# Mutating a nanobody against a bacterial anti-sigma factor antagonist

The target, an anti-sigma factor antagonist: MNFEQEKKGDVIFITLPGETFEAAMVETFNRTIAPVIEENAFVVFDLSNIRFLDSMGCGTLVACQKKINEKGGKMGLCCAQKQVKAVFQLIGFSQLFDVFDTRKEALTGYS

The starting nanobody, numbered sequentially like the target: QVQLVESGGGLVQPGGSLRLSCAASGSIFGYNIAGWYRQAPGKQRELVAHIFFGDFTIYADSVKGRFTISRDNAKNTVYLQMNSLKPEDTAVYYCNEISDDGLRERIGPEEPYTSWGQGTQVTVSS

In silico complex, binder last:
Amino acid sequence: MNFEQEKKGDVIFITLPGETFEAAMVETFNRTIAPVIEENAFVVFDLSNIRFLDSMGCGTLVACQKKINEKGGKMGLCCAQKQVKAVFQLIGFSQLFDVFDTRKEALTGYS
Amino acid sequence: QVQLVESGGGLVQPGGSLRLSCAASGSIFGYNIAGWYRQAPGKQRELVAHIFFGDFTIYADSVKGRFTISRDNAKNTVYLQMNSLKPEDTAVYYCNEISDDGLRERIGPEEPYTSWGQGTQVTVSS
Repeated sequence: MNFEQEKKGDVIFITLPGETFEAAMVETFNRTIAPVIEENAFVVFDLSNIRFLDSMGCGTLVACQKKINEKGGKMGLCCAQKQVKAVFQLIGFSQLFDVFDTRKEALTGYS
Repeated sequence: QVQLVESGGGLVQPGGSLRLSCAASGSIFGYNIAGWYRQAPGKQRELVAHIFFGDFTIYADSVKGRFTISRDNAKNTVYLQMNSLKPEDTAVYYCNEISDDGLRERIGPEEPYTSWGQGTQVTVSS
């Protein structure tokens, strides 16, 4: 499982692999992200590949945000597809997270 | 098929406390996302809190530090403890449950599959 990473300025963009983010991914995600959040204050997850998240996937993103915030950083989400944005409105993510349409918006928002 | 019934609302003075309950029939809150929303007159329904698998929680900024969401899976019940209530908290409070099936059905223009209660009124006034 490979999480593509690209640093632009002070922001690290991490592409979630595959088309789904659900229970089976949670342990690998947490293990992979741990060193990233230690080394980077601004973390943006690129959801462009993701068509679906289950409740465990959603909760994992919330837990990740709490960890980043505890270290004084910020977590954003970007590039979500239409159906994923609809889920974000339903569960309140758009009210509580930095949700950007594009990577460019995220760079501007975290500059 | 799931019925959600809110209770515990009422009239309370500023600074007071209330505990809302949401009992579910035929559902399992443990894996689903459960939450509380509120709607004041003339306003849109807004998120108050969600509780996720593993008991991770989200709170609206306006209620952080004052409200606590929790659940008891053995009783199939979700709670909202509301402390230090303000007049601005006056609203109808709704609980909801979002199942994994509801999350998966997000491919069309239709509303997501979720379960909502009928609401309980909370009024904070002197």

All structures and binding effects described here come from prediction rather than measurement.

## p.Phe52Ile, p.Ile58Leu and p.Ile98Gly

The binder's Phe52 rests on target Cys58, Gly59, Val62 and Phe93, its Ile58 on target Val62, Phe93 and Leu96, and its Ile98 on target Leu90 and Ile91. Should we expect these mutations to boost binding?

Result: No, expect a decline, so the starting design remains the current lead. The mutant cannot be placed reliably on the target. Disturbing three hydrophobic contacts at once may be the cause.

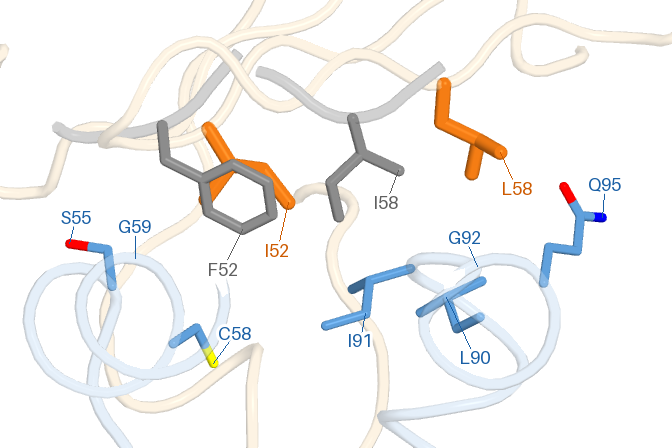
p.Phe52Ile and p.Ile58Leu near target Cys58, Gly59 and Ile91, with old side chains gray, new ones orange and target residues blue. Each close-up shows one of several predicted models, with close polar atoms joined by dashes; the text follows the consensus of the predictions, so the two can differ.

## p.Asp100Gln

In CDR3, the binder's Asp100 hydrogen-bonds to the side chain and backbone of target Ser55, but lies near the like-charged target Asp54. Does glutamine reduce the predicted hold?

Result: No, the predicted hold is about the same, and the mutation is dropped. The pose is uncertain, but the longer side chain may offset any benefit of removing the charge.

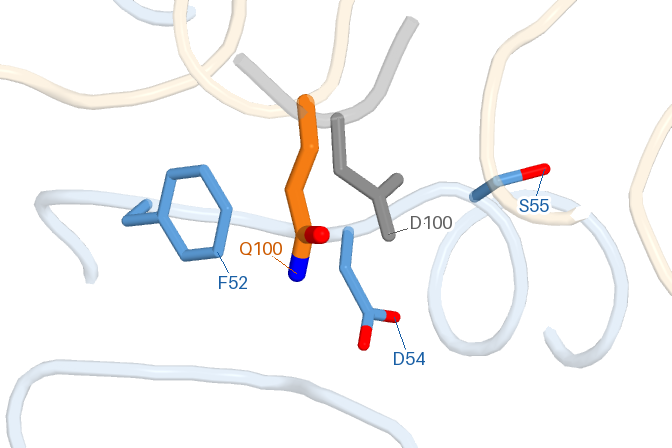
p.Asp100Gln beside target Phe52, Asp54 and Ser55.

## p.Tyr59Asp

The binder's Tyr59, in CDR2, only grazes target Leu96. Is modelled binding tighter or looser with aspartate?

Result: Tighter in the model, and this mutant becomes the current lead. Asp59 brushes target Gln95, while binder Phe56 gains contact with target Val62. These small changes do not clearly explain the gain.

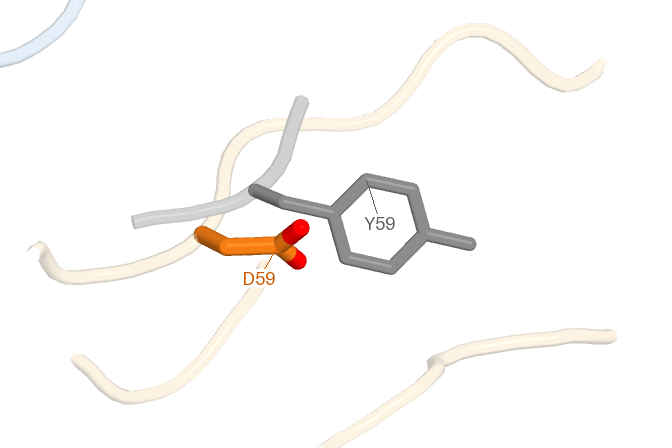
p.Tyr59Asp, with no target residue close enough to draw.

## p.Phe53Pro, p.Asp100Asn and p.Ile107Ala

The binder's Phe53 lies against target Met56, Asp100 bonds to target Ser55 beside Asp54, and Ile107 skims target Gln83. Should we expect a boost?

Result: Yes, a large boost is predicted, and all three mutations enter the current lead. Binder Pro53 touches target Ser55 and Met56, while Ala107 has no lasting contact. Asn100 keeps both hydrogen bonds and settles against target Asp54. Removing repulsion without lengthening the side chain plausibly helps, though no mutation can be credited alone.

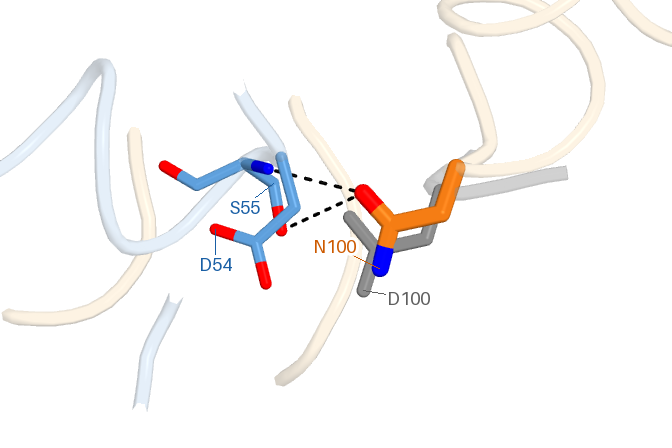
p.Asp100Asn beside target Asp54 and Ser55.

## p.Asp59Glu, p.Ile98Thr and p.Asn100Gly

The binder's Asp59 brushes target Gln95, Ile98 contacts target Leu90, and Asn100 engages target Asp54 and Ser55. Do these mutations reduce the predicted hold?

Result: Yes, the predicted hold is greatly reduced, and the current lead stands. No dependable pose emerges. Glycine has no side chain to bond with and threonine is less hydrophobic than isoleucine, so either could contribute.

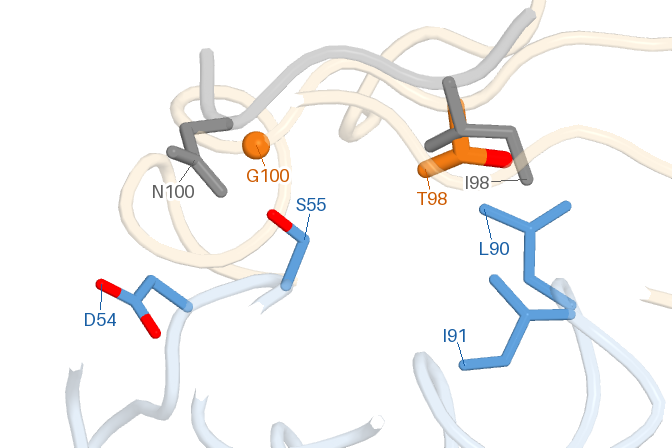
p.Asn100Gly and p.Ile98Thr with target Asp54, Ser55, Leu90 and Ile91.

## p.Gly108Asn

The binder's Gly108 sits in CDR3 without consistently touching the target. Is modelled binding tighter or looser with asparagine?

Result: Neither, really, according to the model, so glycine stays. Asn108 finds no partner either, which probably explains why it matters so little.

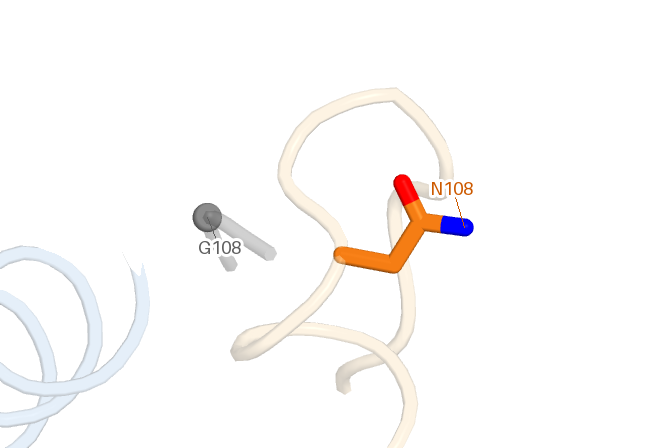
p.Gly108Asn, with the old binder overlaid on the new pose and no target residue close enough to draw.

## p.Arg104Lys

The binder's Arg104 forms a salt bridge with target Glu22 and leans on target Phe52. Should we expect lysine to boost binding?

Result: No, expect a decline; arginine is retained. Lys104 still touches target Phe52 but loses the salt bridge. Charge alone seems insufficient, perhaps because arginine's longer reach and flat tip suit this surface better.

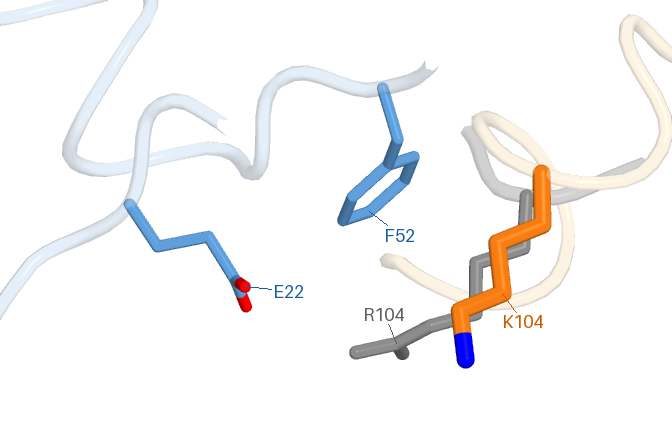
p.Arg104Lys with target Glu22 and Phe52.

## p.Leu103Phe

The binder's Leu103 nestles against target Phe52, Asp54 and Ser55. Does phenylalanine reduce the predicted hold?

Result: Yes, the predicted hold drops sharply, and leucine stays. Binder Phe103 touches target Phe52 and Val87 but leaves Asp54 and Ser55, and binder Tyr31 loses its backbone hydrogen bond to target Ser55. The ring seems too bulky for leucine's niche.

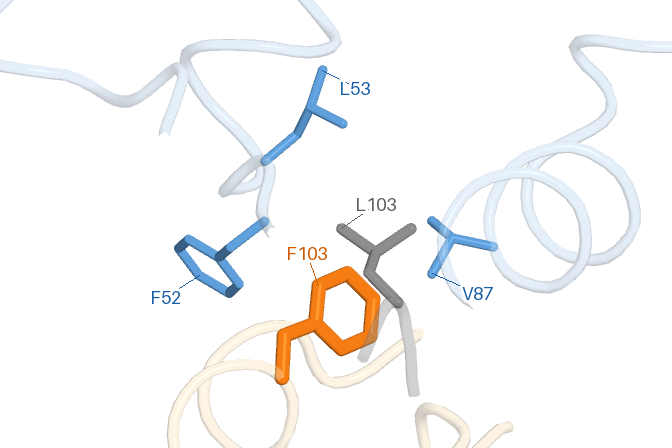
p.Leu103Phe with target Phe52, Leu53 and Val87, the old binder overlaid on the new pose.

## p.Phe56Trp, p.Arg104Phe and p.Pro109Tyr

The binder's Phe56 covers target Val62 and Ala63, Arg104 meets target Glu22 and Phe52, and Pro109 has no regular partner. Is modelled binding tighter or looser after these mutations?

Result: Much looser in the model, so none is kept. Binder Trp56 retains only target Ala63, Phe104 contacts target Phe52 and Gln83 without the salt bridge, and Tyr109 stays unengaged. The pose shifts, costing binder Asn100 a hydrogen bond and binder Leu103 its contact with target Phe52. Added bulk may be displacing the loops.

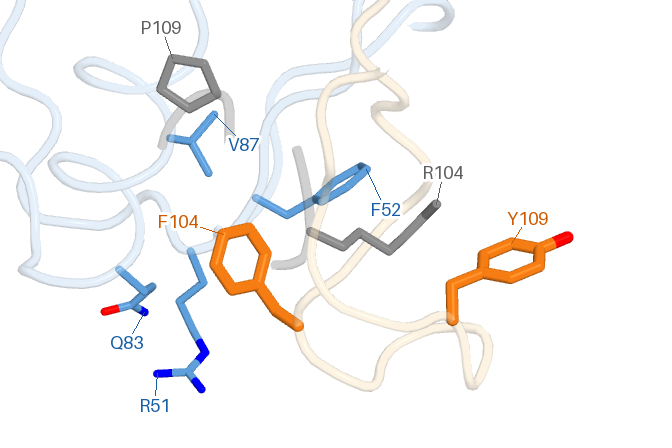
p.Arg104Phe and p.Pro109Tyr with target Arg51, Phe52, Gln83 and Val87, the old binder overlaid on the new pose.

## p.Thr57Val, p.Ile58Val and p.Asn100Glu

The binder's Thr57 hydrogen-bonds through its backbone to target Lys66, Ile58 touches target Val62, Gly92, Phe93 and Leu96, and Asn100 engages target Asp54 and Ser55. Should we expect a boost?

Result: No, a decline is predicted, and the current lead is unchanged. Binder Val57 loses the hydrogen bond, and Val58 reaches only target Val62 and Leu96. Glu100 still bonds to target Ser55 but returns a negative charge beside Asp54. Any of these could hurt.

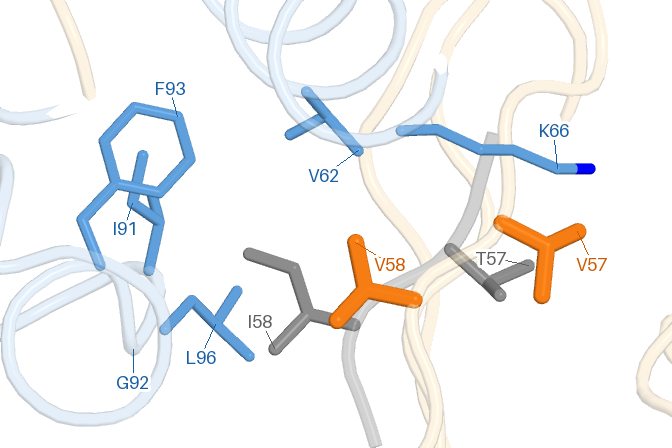
p.Ile58Val and p.Thr57Val with target Val62, Lys66, Phe93 and Leu96.

## p.Gly102Ala, p.Arg106Ala and p.Glu110Leu

In CDR3, the binder's Arg106 touches target Val87, while Gly102 and Glu110 make no persistent contact. Do these mutations reduce the predicted hold?

Result: No, the predicted hold becomes firmer, and this mutant is now the current lead. Binder Ala106 fits against target Ala86 and Val87, Ala102 grazes target Leu90, and Leu110 stays unengaged. Binder Pro112 also gains contact with target Leu90. Small nonpolar residues may let the loop settle onto this hydrophobic helix, though the mutations' effects cannot be separated.

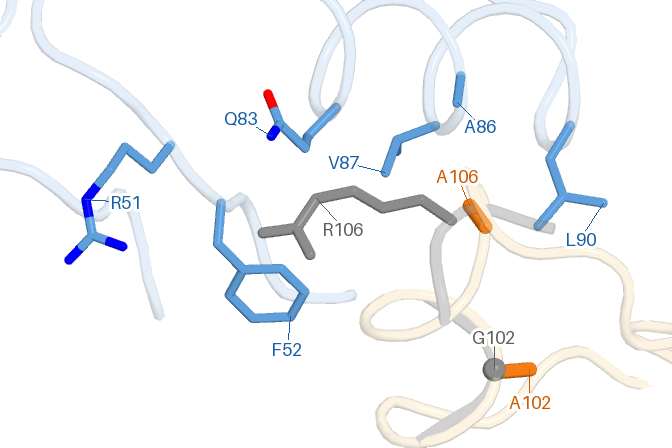
p.Arg106Ala and p.Gly102Ala near target Ala86, Val87 and Leu90.

## p.Phe56Ile, p.Asn100Trp and p.Arg104Trp

The binder's Phe56 covers target Val62 and Ala63, and Asn100 engages target Asp54 and Ser55. Its Arg104 now contacts only target Phe52. Is modelled binding tighter or looser after these mutations?

Result: Far looser in the model, and all are discarded. Binder Ile56 adds target Gly59, but Trp104 loses touch with the target. Trp100 trades its Ser55 hydrogen bonds for one to the backbone of target Leu53, and binder Leu103 leaves target Asp54 and Ser55. The large rings probably crowd this loop.

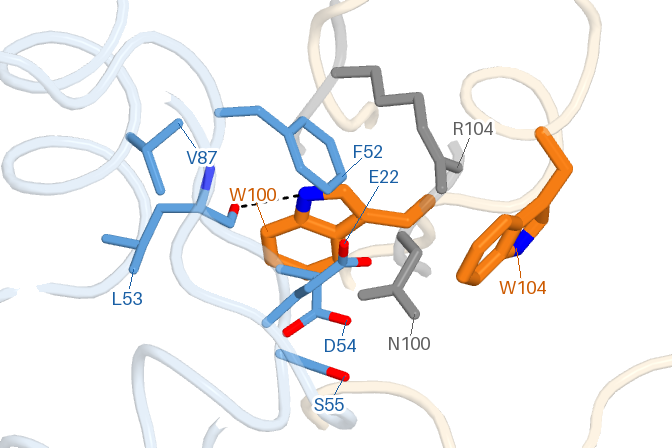
p.Asn100Trp and p.Arg104Trp near target Phe52, Leu53, Asp54 and Ser55.

## p.Thr114Ile

The binder's Thr114, late in CDR3, has no stable target contact in the current lead. Should we expect isoleucine to boost binding?

Result: No, expect essentially no change; threonine stays. Binder Ile114 just reaches target Leu90, where binder Leu110 replaces Pro112 as a contact. The exchange appears to be an even one.

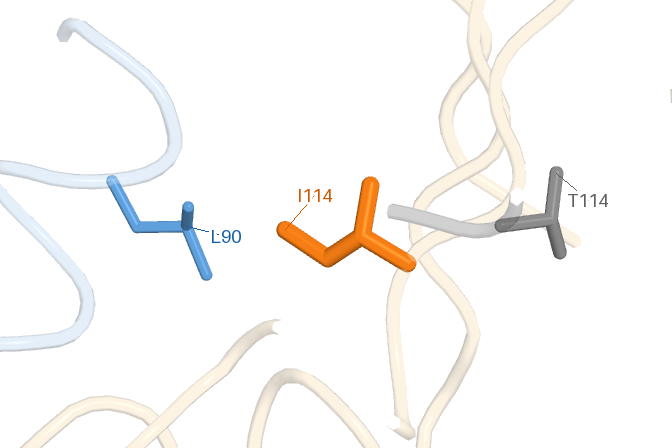
p.Thr114Ile beside target Leu90.

## p.Phe52Leu, p.Asn100Asp and p.Leu110Glu

The binder's Phe52 spans target Cys58, Gly59, Val62, Ile91 and Phe93. Its Asn100 engages target Asp54 and Ser55, while Leu110 has no fixed partner. Do these mutations reduce the predicted hold?

Result: Yes, the predicted hold is reduced, so the current lead stays. Binder Leu52 reaches only target Cys58 and Gly59, Asp100 keeps its hydrogen bonds but brings like charge beside target Asp54, and Glu110 remains unengaged. Poorer hydrophobic filling and renewed repulsion are both plausible causes.

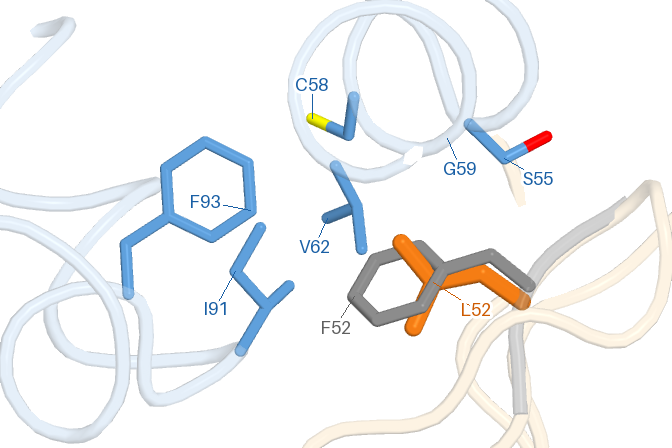
p.Phe52Leu with target Cys58, Gly59, Val62, Ile91 and Phe93.

## p.Leu103Lys

The binder's Leu103 still lies against target Phe52, Asp54 and Ser55. Is modelled binding tighter or looser with lysine?

Result: Much looser in the model, and lysine is rejected. Binder Lys103 makes no lasting contact, Asn100 loses both hydrogen bonds to target Ser55, and binder Asp101 comes near the like-charged target Asp54. Leucine's snug fit apparently positions the surrounding loop.

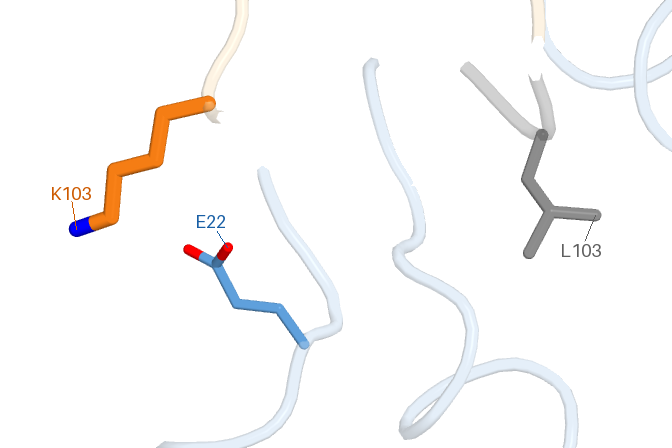
p.Leu103Lys with target Glu22, the old binder overlaid on the new pose.

## p.His50Val

In CDR2, the binder's His50 rests against target Ile91 and hydrogen-bonds to its backbone. Should we expect valine to boost binding?

Result: No, expect a decline; histidine is kept. Binder Val50 only grazes target Ile91 and cannot make that bond. Binder Tyr37 bonds to the same backbone instead, but this seems not to replace histidine's combination of packing and polarity.

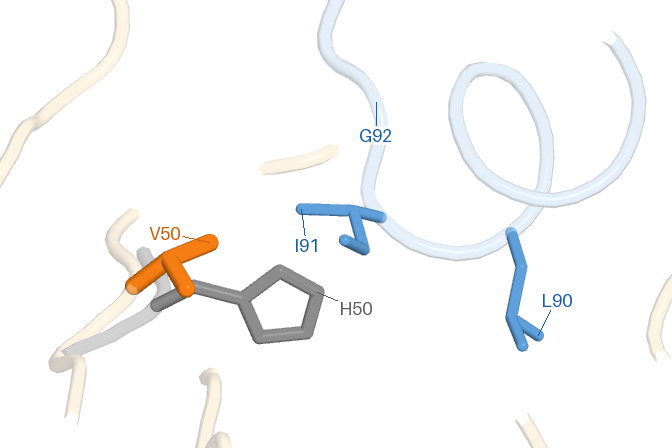
p.His50Val with target Leu90, Ile91 and Gly92.

## p.Leu103Ser

Here serine replaces the binder's Leu103, the neighbor of target Phe52, Asp54 and Ser55. Does this reduce the predicted hold?

Result: Yes, the predicted hold falls steeply, and leucine again stays. Binder Ser103 has no steady partner, Asn100 loses its bonds to target Ser55, and Arg104 leaves target Phe52. With aromatic, charged and small polar replacements all faring badly, both leucine's shape and its hydrophobicity seem to matter.

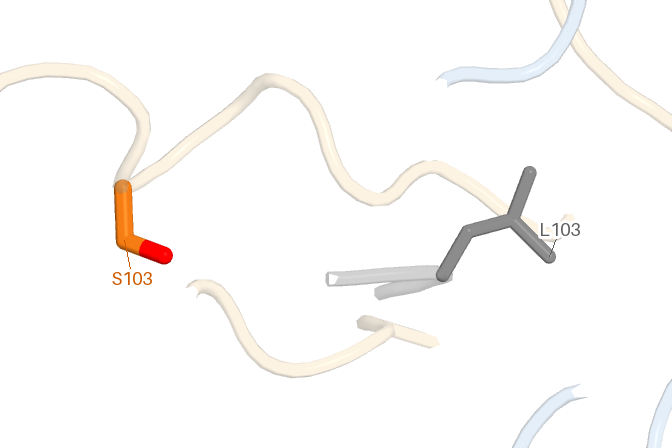
p.Leu103Ser, with the old binder overlaid on the new pose and no target residue close enough to draw.

## p.Ala102Thr, p.Arg104Gly and p.Tyr113Lys

The binder's Ala102 grazes target Leu90, Tyr113 presses against that same leucine, and Arg104 leans on target Phe52. Is modelled binding tighter or looser after these mutations?

Result: Far looser in the model, so none is carried forward. All three new residues lack steady contacts. Binder Ala106 also leaves target Ala86 and Val87, and Ala107 leaves target Gln83, suggesting that CDR3 loosens from this helix.

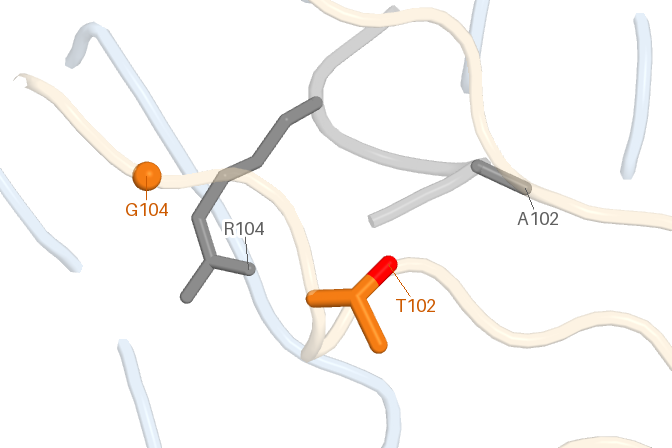
p.Arg104Gly and p.Ala102Thr, with the old binder overlaid on the new pose and no target residue close enough to draw.

## The best design and what the target favors

The best design carries p.Phe53Pro, p.Tyr59Asp, p.Asp100Asn, p.Gly102Ala, p.Arg106Ala, p.Ile107Ala and p.Glu110Leu. It is predicted to bind far better than the starting nanobody, with a confidently modelled interface.

Its sequence: QVQLVESGGGLVQPGGSLRLSCAASGSIFGYNIAGWYRQAPGKQRELVAHIFPGDFTIDADSVKGRFTISRDNAKNTVYLQMNSLKPEDTAVYYCNEISNDALREAAGPLEPYTSWGQGTQVTVSS

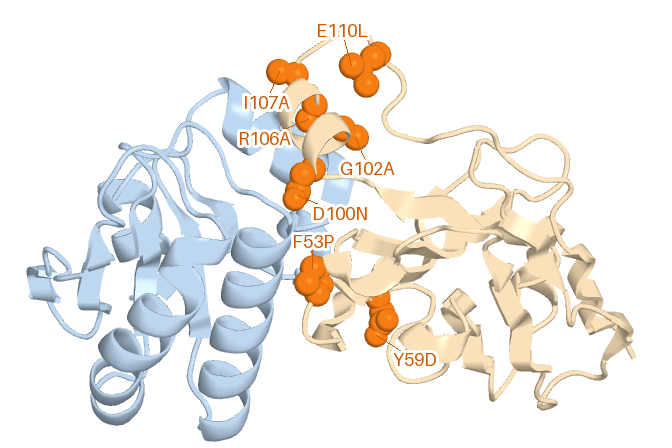
The final complex, with the target pale blue, the binder pale orange and side chains that differ from the start as orange spheres.

Around target Phe52, Asp54 and Ser55, the predictions favor leucine at binder position 103 and arginine at 104, both supported by single mutations. At binder position 100 they lean toward asparagine, a short, neutral hydrogen-bond partner.

On the hydrophobic surface around target Val62, Ile91 and Phe93, they favor binder His50, which bonds to the target backbone. Mutants with several changes also suggest keeping binder Phe52, Phe56 and Ile58, with proline at 53. Along target Ala86, Val87 and Leu90, the favored design offers small alanines at 102 and 106, plus Ile98, Pro112 and Tyr113. Aspartate at binder position 59 helps in the predictions, for unclear reasons.

The predictions disfavor replacing binder Leu103 or His50, and they point away from negative charge beside target Asp54, bulky rings at binder positions 100 and 104, and smaller side chains in the hydrophobic center of the interface.